Changing an antibody Fv against the toxin HicA, one residue at a time

The starting design is an antibody Fv, a heavy and a light variable domain, and the prediction cannot place it on its target with any certainty. That target is the toxin HicA from Actinomycetota, and the sequence used may cover only one domain of it. All structures here are computed, and so is every verdict on whether a change strengthens, weakens or maintains binding; nothing is measured.

Target sequence: MVKRKALLKEIDEFAKSRGVVAQITEGGSHTKFRVGENTTTVPRHSEIGENLAKAIRKQIGMEKKK

Starting design: VH: QVQLVQSGAEVKKPGSSVKVSCKASGGTLSRDLISWVRQAPGQGLEWMGWILDYLGMDNYAQKFQGRVIITADESSNTAYMELNSLKSEDTAVYYCAKGRRLRYGGGRYSFSLIFDIWGQGTMVTVSS VL: DIVLTQTPLSLPVSLGDQASISCRSSQSLVDDDGNNHLHWYLQKPGQSPKLLIYKASNRFSGVPDRFSGSGSGTDFTLKISRVEAEDLGVYFCSQGYNGNILTFGAGTKLELK

In silico complex, binder last:
Amino acid sequence: MVKRKALLKEIDEFAKSRGVVAQITEGGSHTKFRVGENTTTVPRHSEIGENLAKAIRKQIGMEKKK
Amino acid sequence: QVQLVQSGAEVKKPGSSVKVSCKASGGTLSRDLISWVRQAPGQGLEWMGWILDYLGMDNYAQKFQGRVIITADESSNTAYMELNSLKSEDTAVYYCAKGRRLRYGGGRYSFSLIFDIWGQGTMVTVSS
Amino acid sequence: DIVLTQTPLSLPVSLGDQASISCRSSQSLVDDDGNNHLHWYLQKPGQSPKLLIYKASNRFSGVPDRFSGSGSGTDFTLKISRVEAEDLGVYFCSQGYNGNILTFGAGTKLELK
Repeated sequence: MVKRKALLKEIDEFAKSRGVVAQITEGGSHTKFRVGENTTTVPRHSEIGENLAKAIRKQIGMEKKK
Repeated sequence: QVQLVQSGAEVKKPGSSVKVSCKASGGTLSRDLISWVRQAPGQGLEWMGWILDYLGMDNYAQKFQGRVIITADESSNTAYMELNSLKSEDTAVYYCAKGRRLRYGGGRYSFSLIFDIWGQGTMVTVSS
Repeated sequence: DIVLTQTPLSLPVSLGDQASISCRSSQSLVDDDGNNHLHWYLQKPGQSPKLLIYKASNRFSGVPDRFSGSGSGTDFTLKISRVEAEDLGVYFCSQGYNGNILTFGAGTKLELK
């Protein structure tokens, strides 16, 4: 399990490395993030499963493209 | 109706640190962007940084990067600004302000940050 | 950083005068939808700043209609149609586009002649 706030901090630091501030849209059960052309959706649970965290990191562009 | 109440004035020596508090009343800080802005005597406004604590996001002016730490404590509904390695040039009134992100039309991704609620200010004097 | 240049730095007036304050930005503040990301604050003597105008021309809640903002891109103007005593203080323009580096103009002091 990964702490939600820690994962969101990773997204923030990634956006800063790209020279931007991540753009945010709040939903009822999820928060949508955009960094450049990449988007991801993060649930509001305090902890995120490891597989979902990996998918989120990939969707926002933290990991190299396959 | 949200009000921001700051801690009292402080006199500090060069090389020391200061931590100013900003407590919200009539609302909560948990989902609000909190910013710190200072004003040296007779001078203009200088933005220091902001946090959006519930998302773990922050941004700092380059001038203050590495010297300022902005934090929030949800349980006490209080934000803090800590400025380290104080110099006489840091003598100023320090304001906390609640930011609002103004989105533009149709769910567009850009926004403009404005400060609609300000604390009363905290005078910090740095002298030997 | 985006530099905001205000003129004049001091504006002496008599009560009832029209006042006009300029803010020029080093970079365009208009977005693709035509919105201008320039804001105005008033700091009265001994008080915290208060939001006056947002997005160049929109008055914030409770701001009298004698205040008007205009301009686009890099050139912005704040006008007061008839100055009242409570309007005295320092006016700052500001930008905070996408939460990046926020900047303020140096201020314009509106004061009695």

Numbering runs sequentially along each chain and follows no antibody numbering scheme. Binder residues are marked heavy or light. Each mutant is made from the running best and compared with it, beginning with the starting design.

1. Light G99D puts an acidic side chain on a glycine in CDR-L3, which has no contacts that can be assigned while the pose is uncertain. Predicted affinity is lower, and the change is dropped. The mutant has no reliable pose either. Glycine allows backbone shapes that other residues find costly, so the loop may need that freedom, but there are no contacts to check this against.

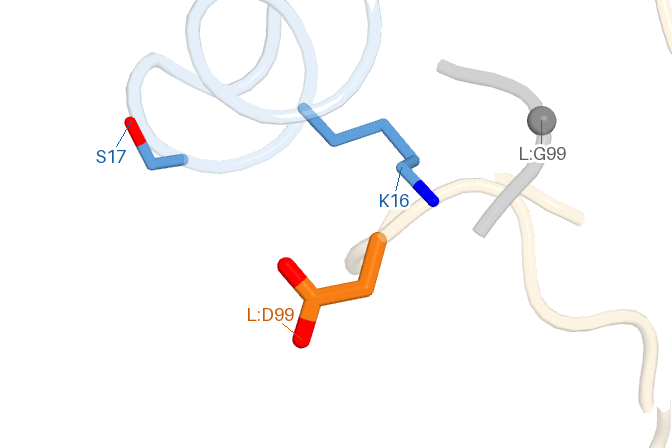
Light G99D near target K16 and S17, with the old binder laid onto the new pose; in the close-ups the old side chain is gray, the new one orange and target residues blue. Dashes in these pictures mark polar contacts in a single prediction; some don't hold up in repeat predictions, and the text doesn't count them.

2. Heavy D58Y replaces an aspartate in CDR-H2, also without known partners, with a large aromatic residue. The mutant comes out behind in the prediction and is set aside. Its position on the target remains unsettled, so the loss cannot be traced to either the missing charge or the added bulk.

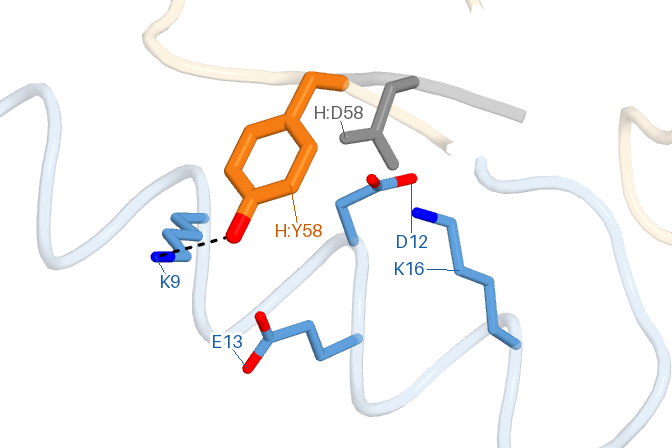
Heavy D58Y with target K9, D12, E13 and K16.

3. Heavy Y54M exchanges a CDR-H2 tyrosine for a flexible, nonpolar methionine. What the tyrosine touches cannot be said at this stage. The result is lower predicted affinity, so the tyrosine stays. Once more there is no trustworthy pose from which to read a cause.

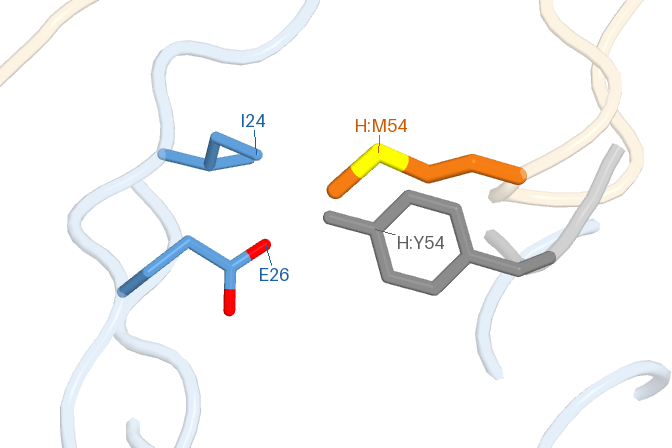
Heavy Y54M with target I24 and E26.

4. Light A56N turns a small alanine in CDR-L2, with no established contacts, into a polar amide. Predicted affinity is about the same, and the starting design remains the running best. The mutant's placement is still uncertain, so this says little about the position.

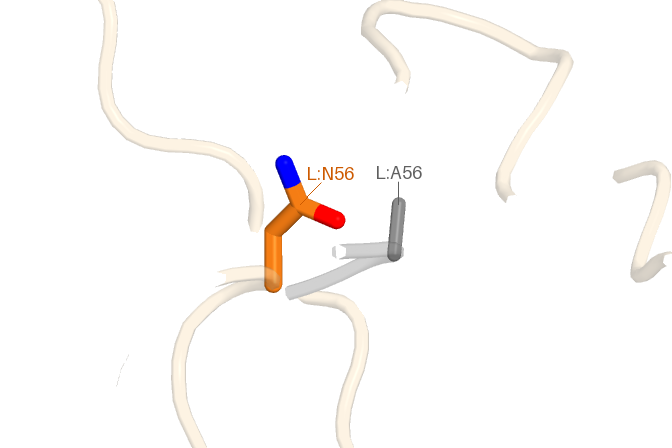
Light A56N, with no target residue close enough to be drawn.

5. Heavy L113N swaps a hydrophobic leucine late in CDR-H3 for an asparagine of similar size. The leucine has no assignable contacts. This mutant comes out far ahead in the prediction and becomes the running best. There is now a pose whose contacts can be read, yet heavy N113 has no consistent contact with the target, so the effect is probably indirect. A polar residue here may favor a CDR-H3 shape that presents other residues better, though the contacts do not demonstrate that.

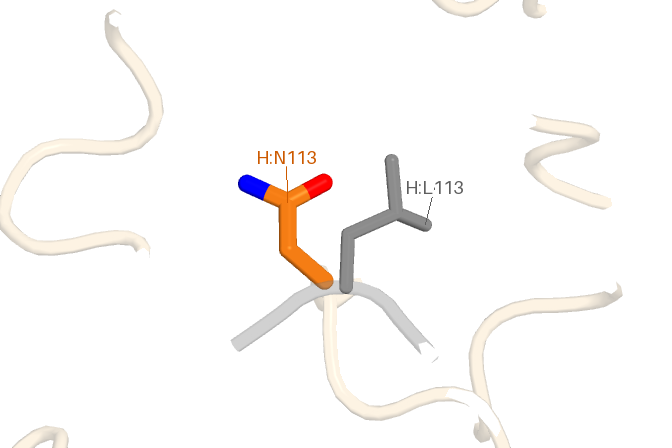
Heavy L113N, with no target residue within drawing range.

6. Heavy R108E reverses a charge in CDR-H3, where the arginine only grazes target T25, E26 and G27. Predicted affinity is lower, and the arginine is kept. The glutamate makes similarly faint contact with target E26, G27 and H30. A likely reason is electrostatic: a positive side chain suits the neighborhood of the acidic target E26, while a negative one is repelled. Charges can act on each other without close packing.

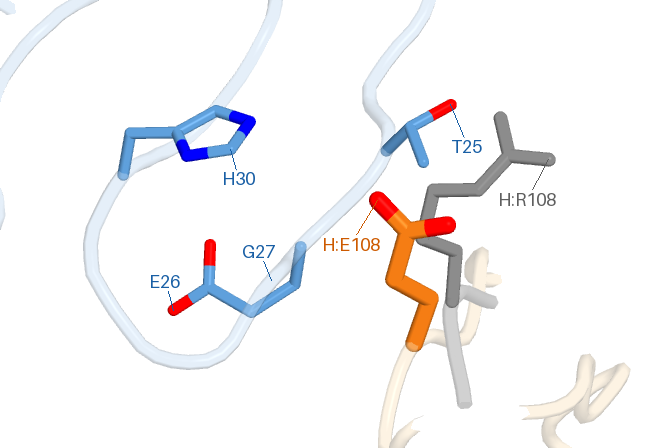
Heavy R108E with target T25, E26, G27 and H30.

7. Heavy D53L puts a leucine in place of a CDR-H2 aspartate that has a backbone hydrogen bond to target K5. The mutant falls far behind in the prediction and is discarded. It can no longer be placed reliably on the target. Leucine has the same backbone groups, so the side chain presumably matters in another way. Aspartate often stabilizes turns, and its charge also suits a nearby lysine; leucine offers neither benefit.

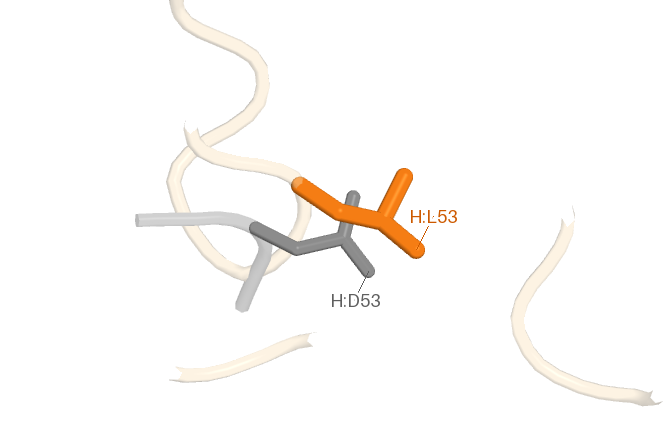
Heavy D53L, with no target residue near enough to show.

8. Heavy Y54M is now made in the design carrying heavy N113, where the tyrosine lies against target E26 and hydrogen-bonds to it. Predicted affinity is much lower, and the running best is unchanged. With methionine the pose becomes uncertain. The direction matches mutant 3, which suggests that a flexible, nonpolar side chain is a poor fit beside this glutamate. It does not tell us whether tyrosine itself is required.

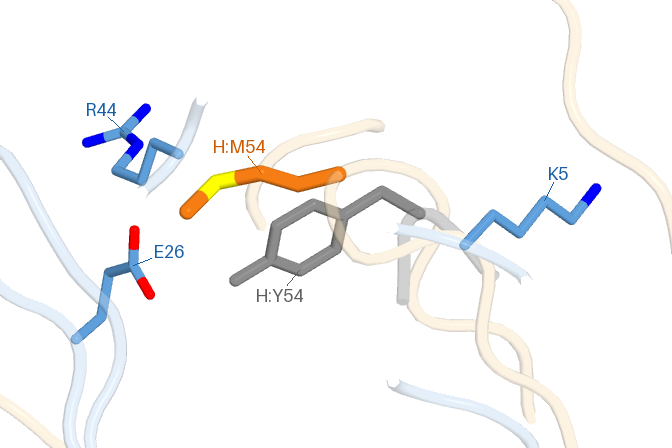
Heavy Y54M with target K5, E26 and R44.

9. Heavy W50V shrinks a tryptophan at the base of CDR-H2 that rests on target V21, in a loop. The mutant comes out behind in the prediction, so the tryptophan is retained. Valine has no lasting contact with the target. Elsewhere, heavy N59 moves against target V21 and light D32 gains a salt bridge with target R34, while heavy D58 loses its salt bridge with target K9. Valine is probably too short to cover the hydrophobic spot, and the rearranged interface does not make up the difference.

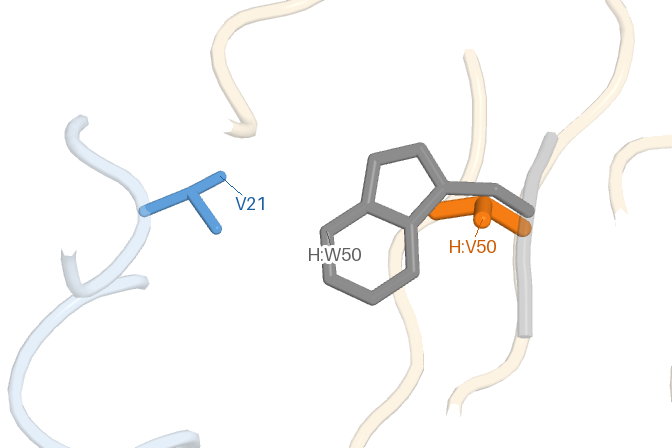
Heavy W50V with target V21.

10. Light N98D adds a negative charge in CDR-L3 with almost no change of shape. The asparagine just brushes target V21. The prediction puts the mutant about level with the running best, and it is not carried forward. Aspartate brushes the same valine, consistent with a peripheral position where amide and acid serve equally well.

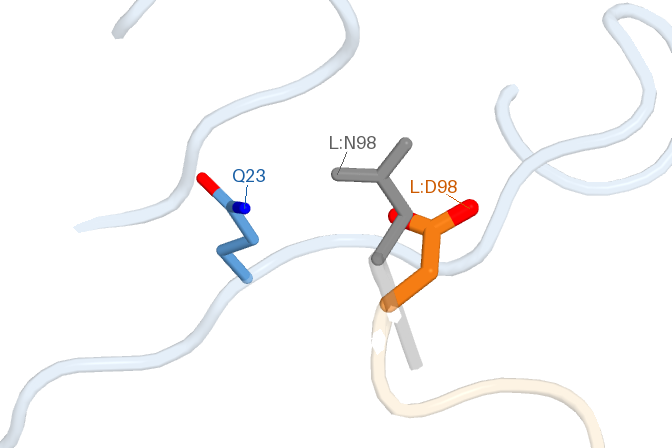
Light N98D with target Q23.

11. Heavy G56D adds a side chain to a CDR-H2 glycine that makes glancing contact with target K5, K9 and D12, along a helix. Predicted affinity is lower, and the glycine stays. The aspartate only skims target K9 and D12 and forms no salt bridge. Heavy D53 also loses its backbone hydrogen bond to target K5, and heavy D58 its salt bridge with target K9. An acid might seem a good match for the lysines, but it probably crowds or reshapes the loop, and it brings like charge toward target D12.

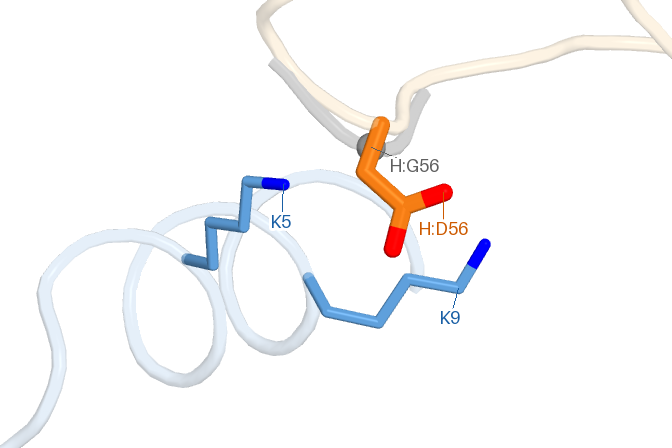
Heavy G56D with target K5 and K9.

12. Heavy Y109L replaces a CDR-H3 tyrosine that lies against target E26, on a strand, and shares a backbone-to-backbone hydrogen bond with it. The prediction leaves this mutant far behind, and it goes no further. No dependable pose remains. Leucine could make the same backbone bond in principle, so the broad, flat tyrosine side chain may be what holds this stretch of loop in position against the strand.

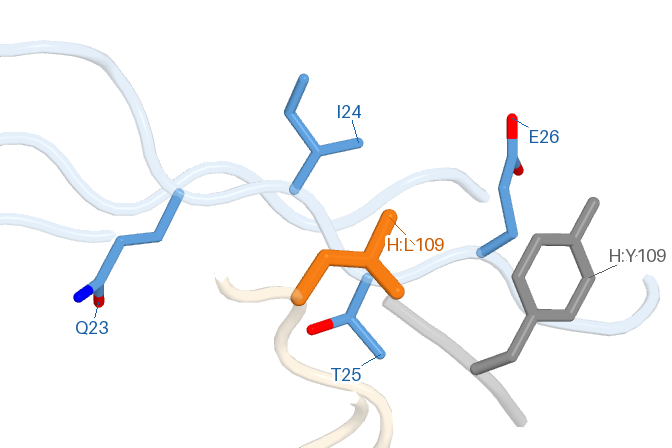
Heavy Y109L with target Q23, I24, T25 and E26, the mutant laid onto the earlier design's pose.

13. Heavy D58Y is tried in the design carrying heavy N113. Here the aspartate forms salt bridges with target K9 and K16 and a backbone hydrogen bond to K16, but also sits near the like charge of target D12. Predicted affinity is essentially unchanged, and the aspartate is kept. Tyrosine preserves the backbone bond and lies along target K16. New packing and relief from repulsion plausibly offset the lost salt bridges. The same change lowered predicted affinity in mutant 2, so its effect depends on the rest of the design.

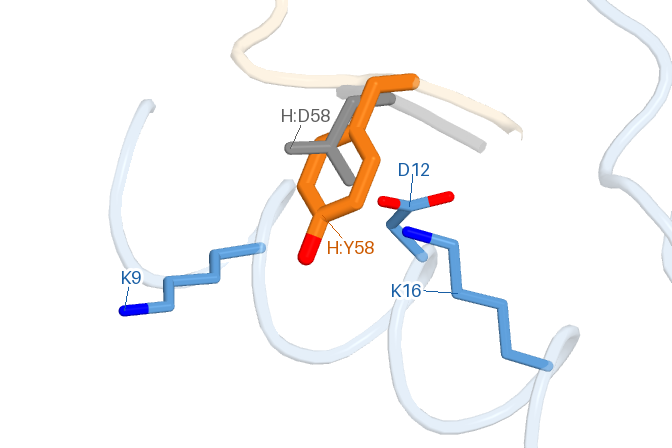
Heavy D58Y with target K9, D12 and K16.

14. Light I101N makes a hydrophobic position in CDR-L3 polar. The isoleucine has no regular contact with the target. Predicted affinity is higher, and the mutant takes over as the running best, carrying both heavy N113 and light N101. The asparagine has no regular contact either, so direct interactions do not explain the gain. It may influence how CDR-L3 folds or sits against the heavy chain.

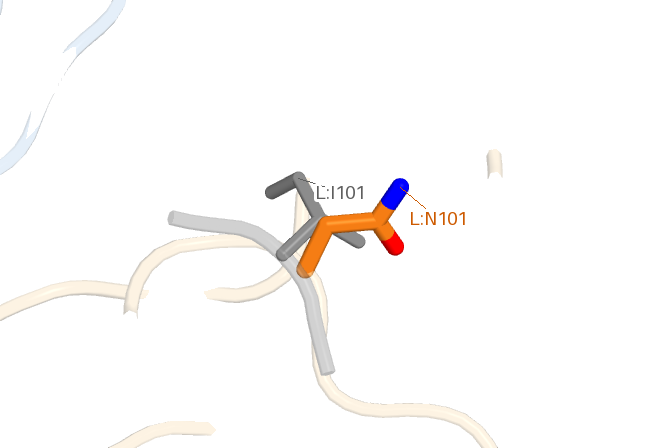
Light I101N, with no target residue close enough to appear.

15. Heavy L55A trims a CDR-H2 leucine that nestles against target L8, on the helix, and target I24, on a strand. The mutant comes out behind in the prediction, and the leucine remains. Alanine makes only marginal contact with target K5, L8 and K9, and heavy D58 loses its salt bridge with target K9. A methyl group is probably too small to span the hydrophobic patch between helix and strand. That seems a better explanation than the salt bridge, which mutant 13 gave up at little predicted cost.

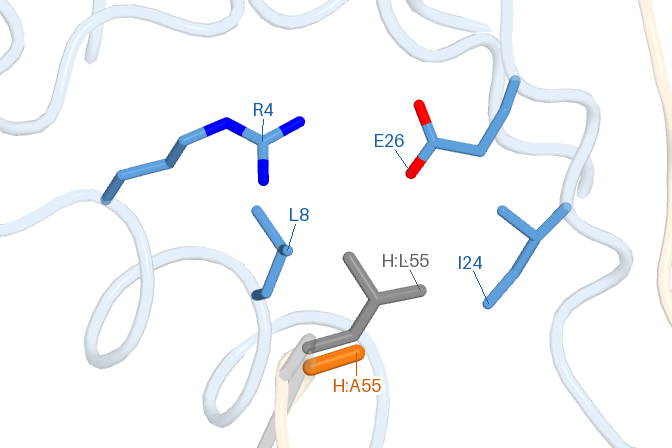
Heavy L55A with target R4, L8, I24 and E26.

16. Light Y97L exchanges a CDR-L3 tyrosine, which has no persistent target contact, for a smaller aliphatic residue. This mutant comes out ahead in the prediction and becomes the running best, adding light L97 to the two asparagines. Leucine makes no persistent target contact either. A better fit within the Fv is possible, but the interface gives no explanation.

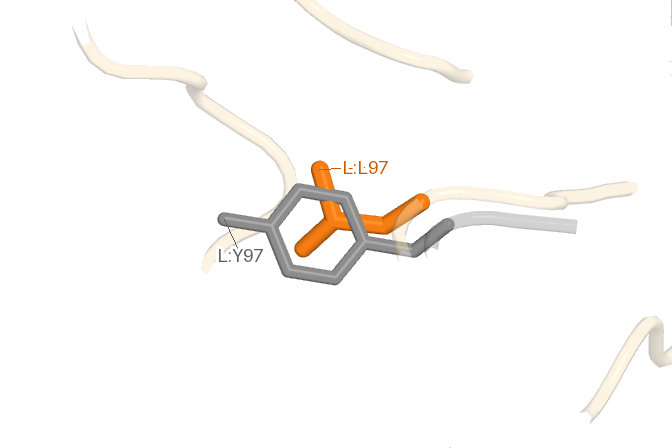
Light Y97L, with no target residue in range to be drawn.

17. Heavy R108E is made in the design with all three accepted changes, where the arginine still lightly touches target T25, E26 and G27. Predicted affinity is much lower, and the change is rejected. The glutamate settles against target T25, while CDR-H2 loses several contacts: heavy Y54 packing with target E26, heavy M57 packing with target I11, and the backbone hydrogen bond between heavy D58 and target D12. As in mutant 6, repulsion from target E26 is a plausible cause, and here the disturbance reaches a second loop.

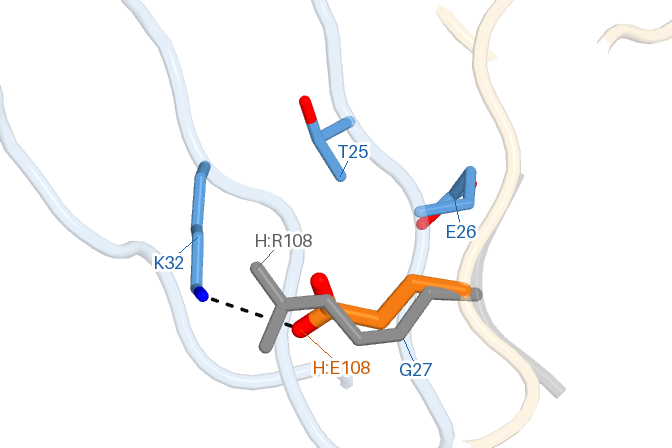
Heavy R108E with target T25, E26, G27 and K32.

18. Heavy Y54S cuts the tyrosine that lies against and hydrogen-bonds to target E26 down to a small polar residue. The two designs come out about even in the prediction, and the running best stands. Serine loses the contacts with E26 and only grazes target K5, but heavy D53 gains a salt bridge with that lysine. So the ring is dispensable in this design. Serine may leave room for a compensating interaction in a way that the longer, nonpolar methionine does not, although methionine was tested only in earlier designs.

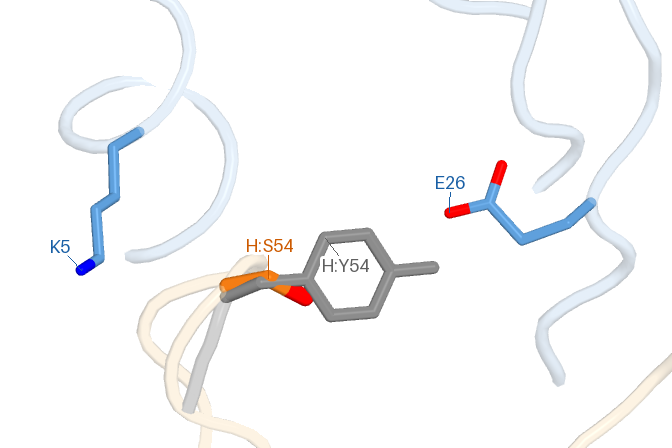
Heavy Y54S with target K5 and E26.

The overall best is mutant 16, which differs from the start by heavy L113N, light I101N and light Y97L. Its predicted affinity is far higher than the starting design's, and its interface is modelled with confidence.

Final design: VH: QVQLVQSGAEVKKPGSSVKVSCKASGGTLSRDLISWVRQAPGQGLEWMGWILDYLGMDNYAQKFQGRVIITADESSNTAYMELNSLKSEDTAVYYCAKGRRLRYGGGRYSFSNIFDIWGQGTMVTVSS VL: DIVLTQTPLSLPVSLGDQASISCRSSQSLVDDDGNNHLHWYLQKPGQSPKLLIYKASNRFSGVPDRFSGSGSGTDFTLKISRVEAEDLGVYFCSQGLNGNNLTFGAGTKLELK

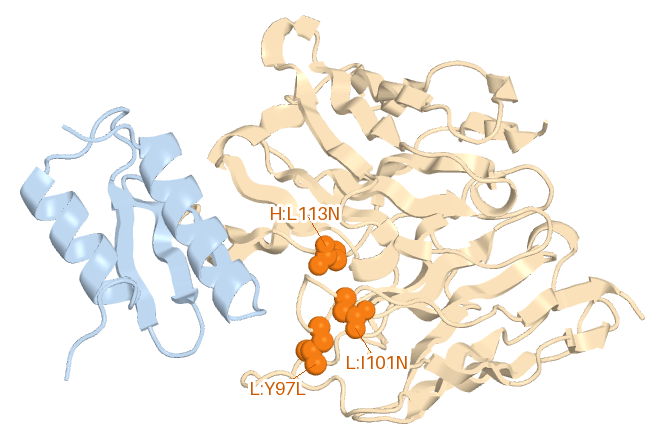
The whole final complex, with the target pale blue, the binder pale orange and the side chains that differ from the start as orange spheres.

For this target, the predictions favor an interface carried mainly by CDR-H2 and CDR-H3. Hydrophobic side chains with enough reach cover its nonpolar spots: heavy L55 on target L8 and I24, and heavy W50 on target V21. Shrinking either lowers predicted affinity. Heavy M57 lies against target L8, I11, D12 and F33, heavy F111 against target I24 and E26, and light N100 touches target V21 and hydrogen-bonds to the backbone of target G19, though none of these three was varied.

Along the helix, the predictions favor aspartate at heavy 53 by target K5, and glycine at heavy 56, whose backbone hydrogen-bonds to target K9. Heavy 58 can meet target K16 with an aspartate or, once heavy N113 is present, a tyrosine. Around target E26 they favor tyrosine at heavy 109, arginine at heavy 108, and tyrosine or serine at heavy 54. The changes they argue against include an acid at heavy 108 or 56, leucine at heavy 53 or 109, and methionine at heavy 54.

Finally, they favor asparagine at heavy 113 and light 101 and leucine at light 97. None of these consistently touches the target, so the loop positions behind the interface deserve as much attention as the contacts themselves.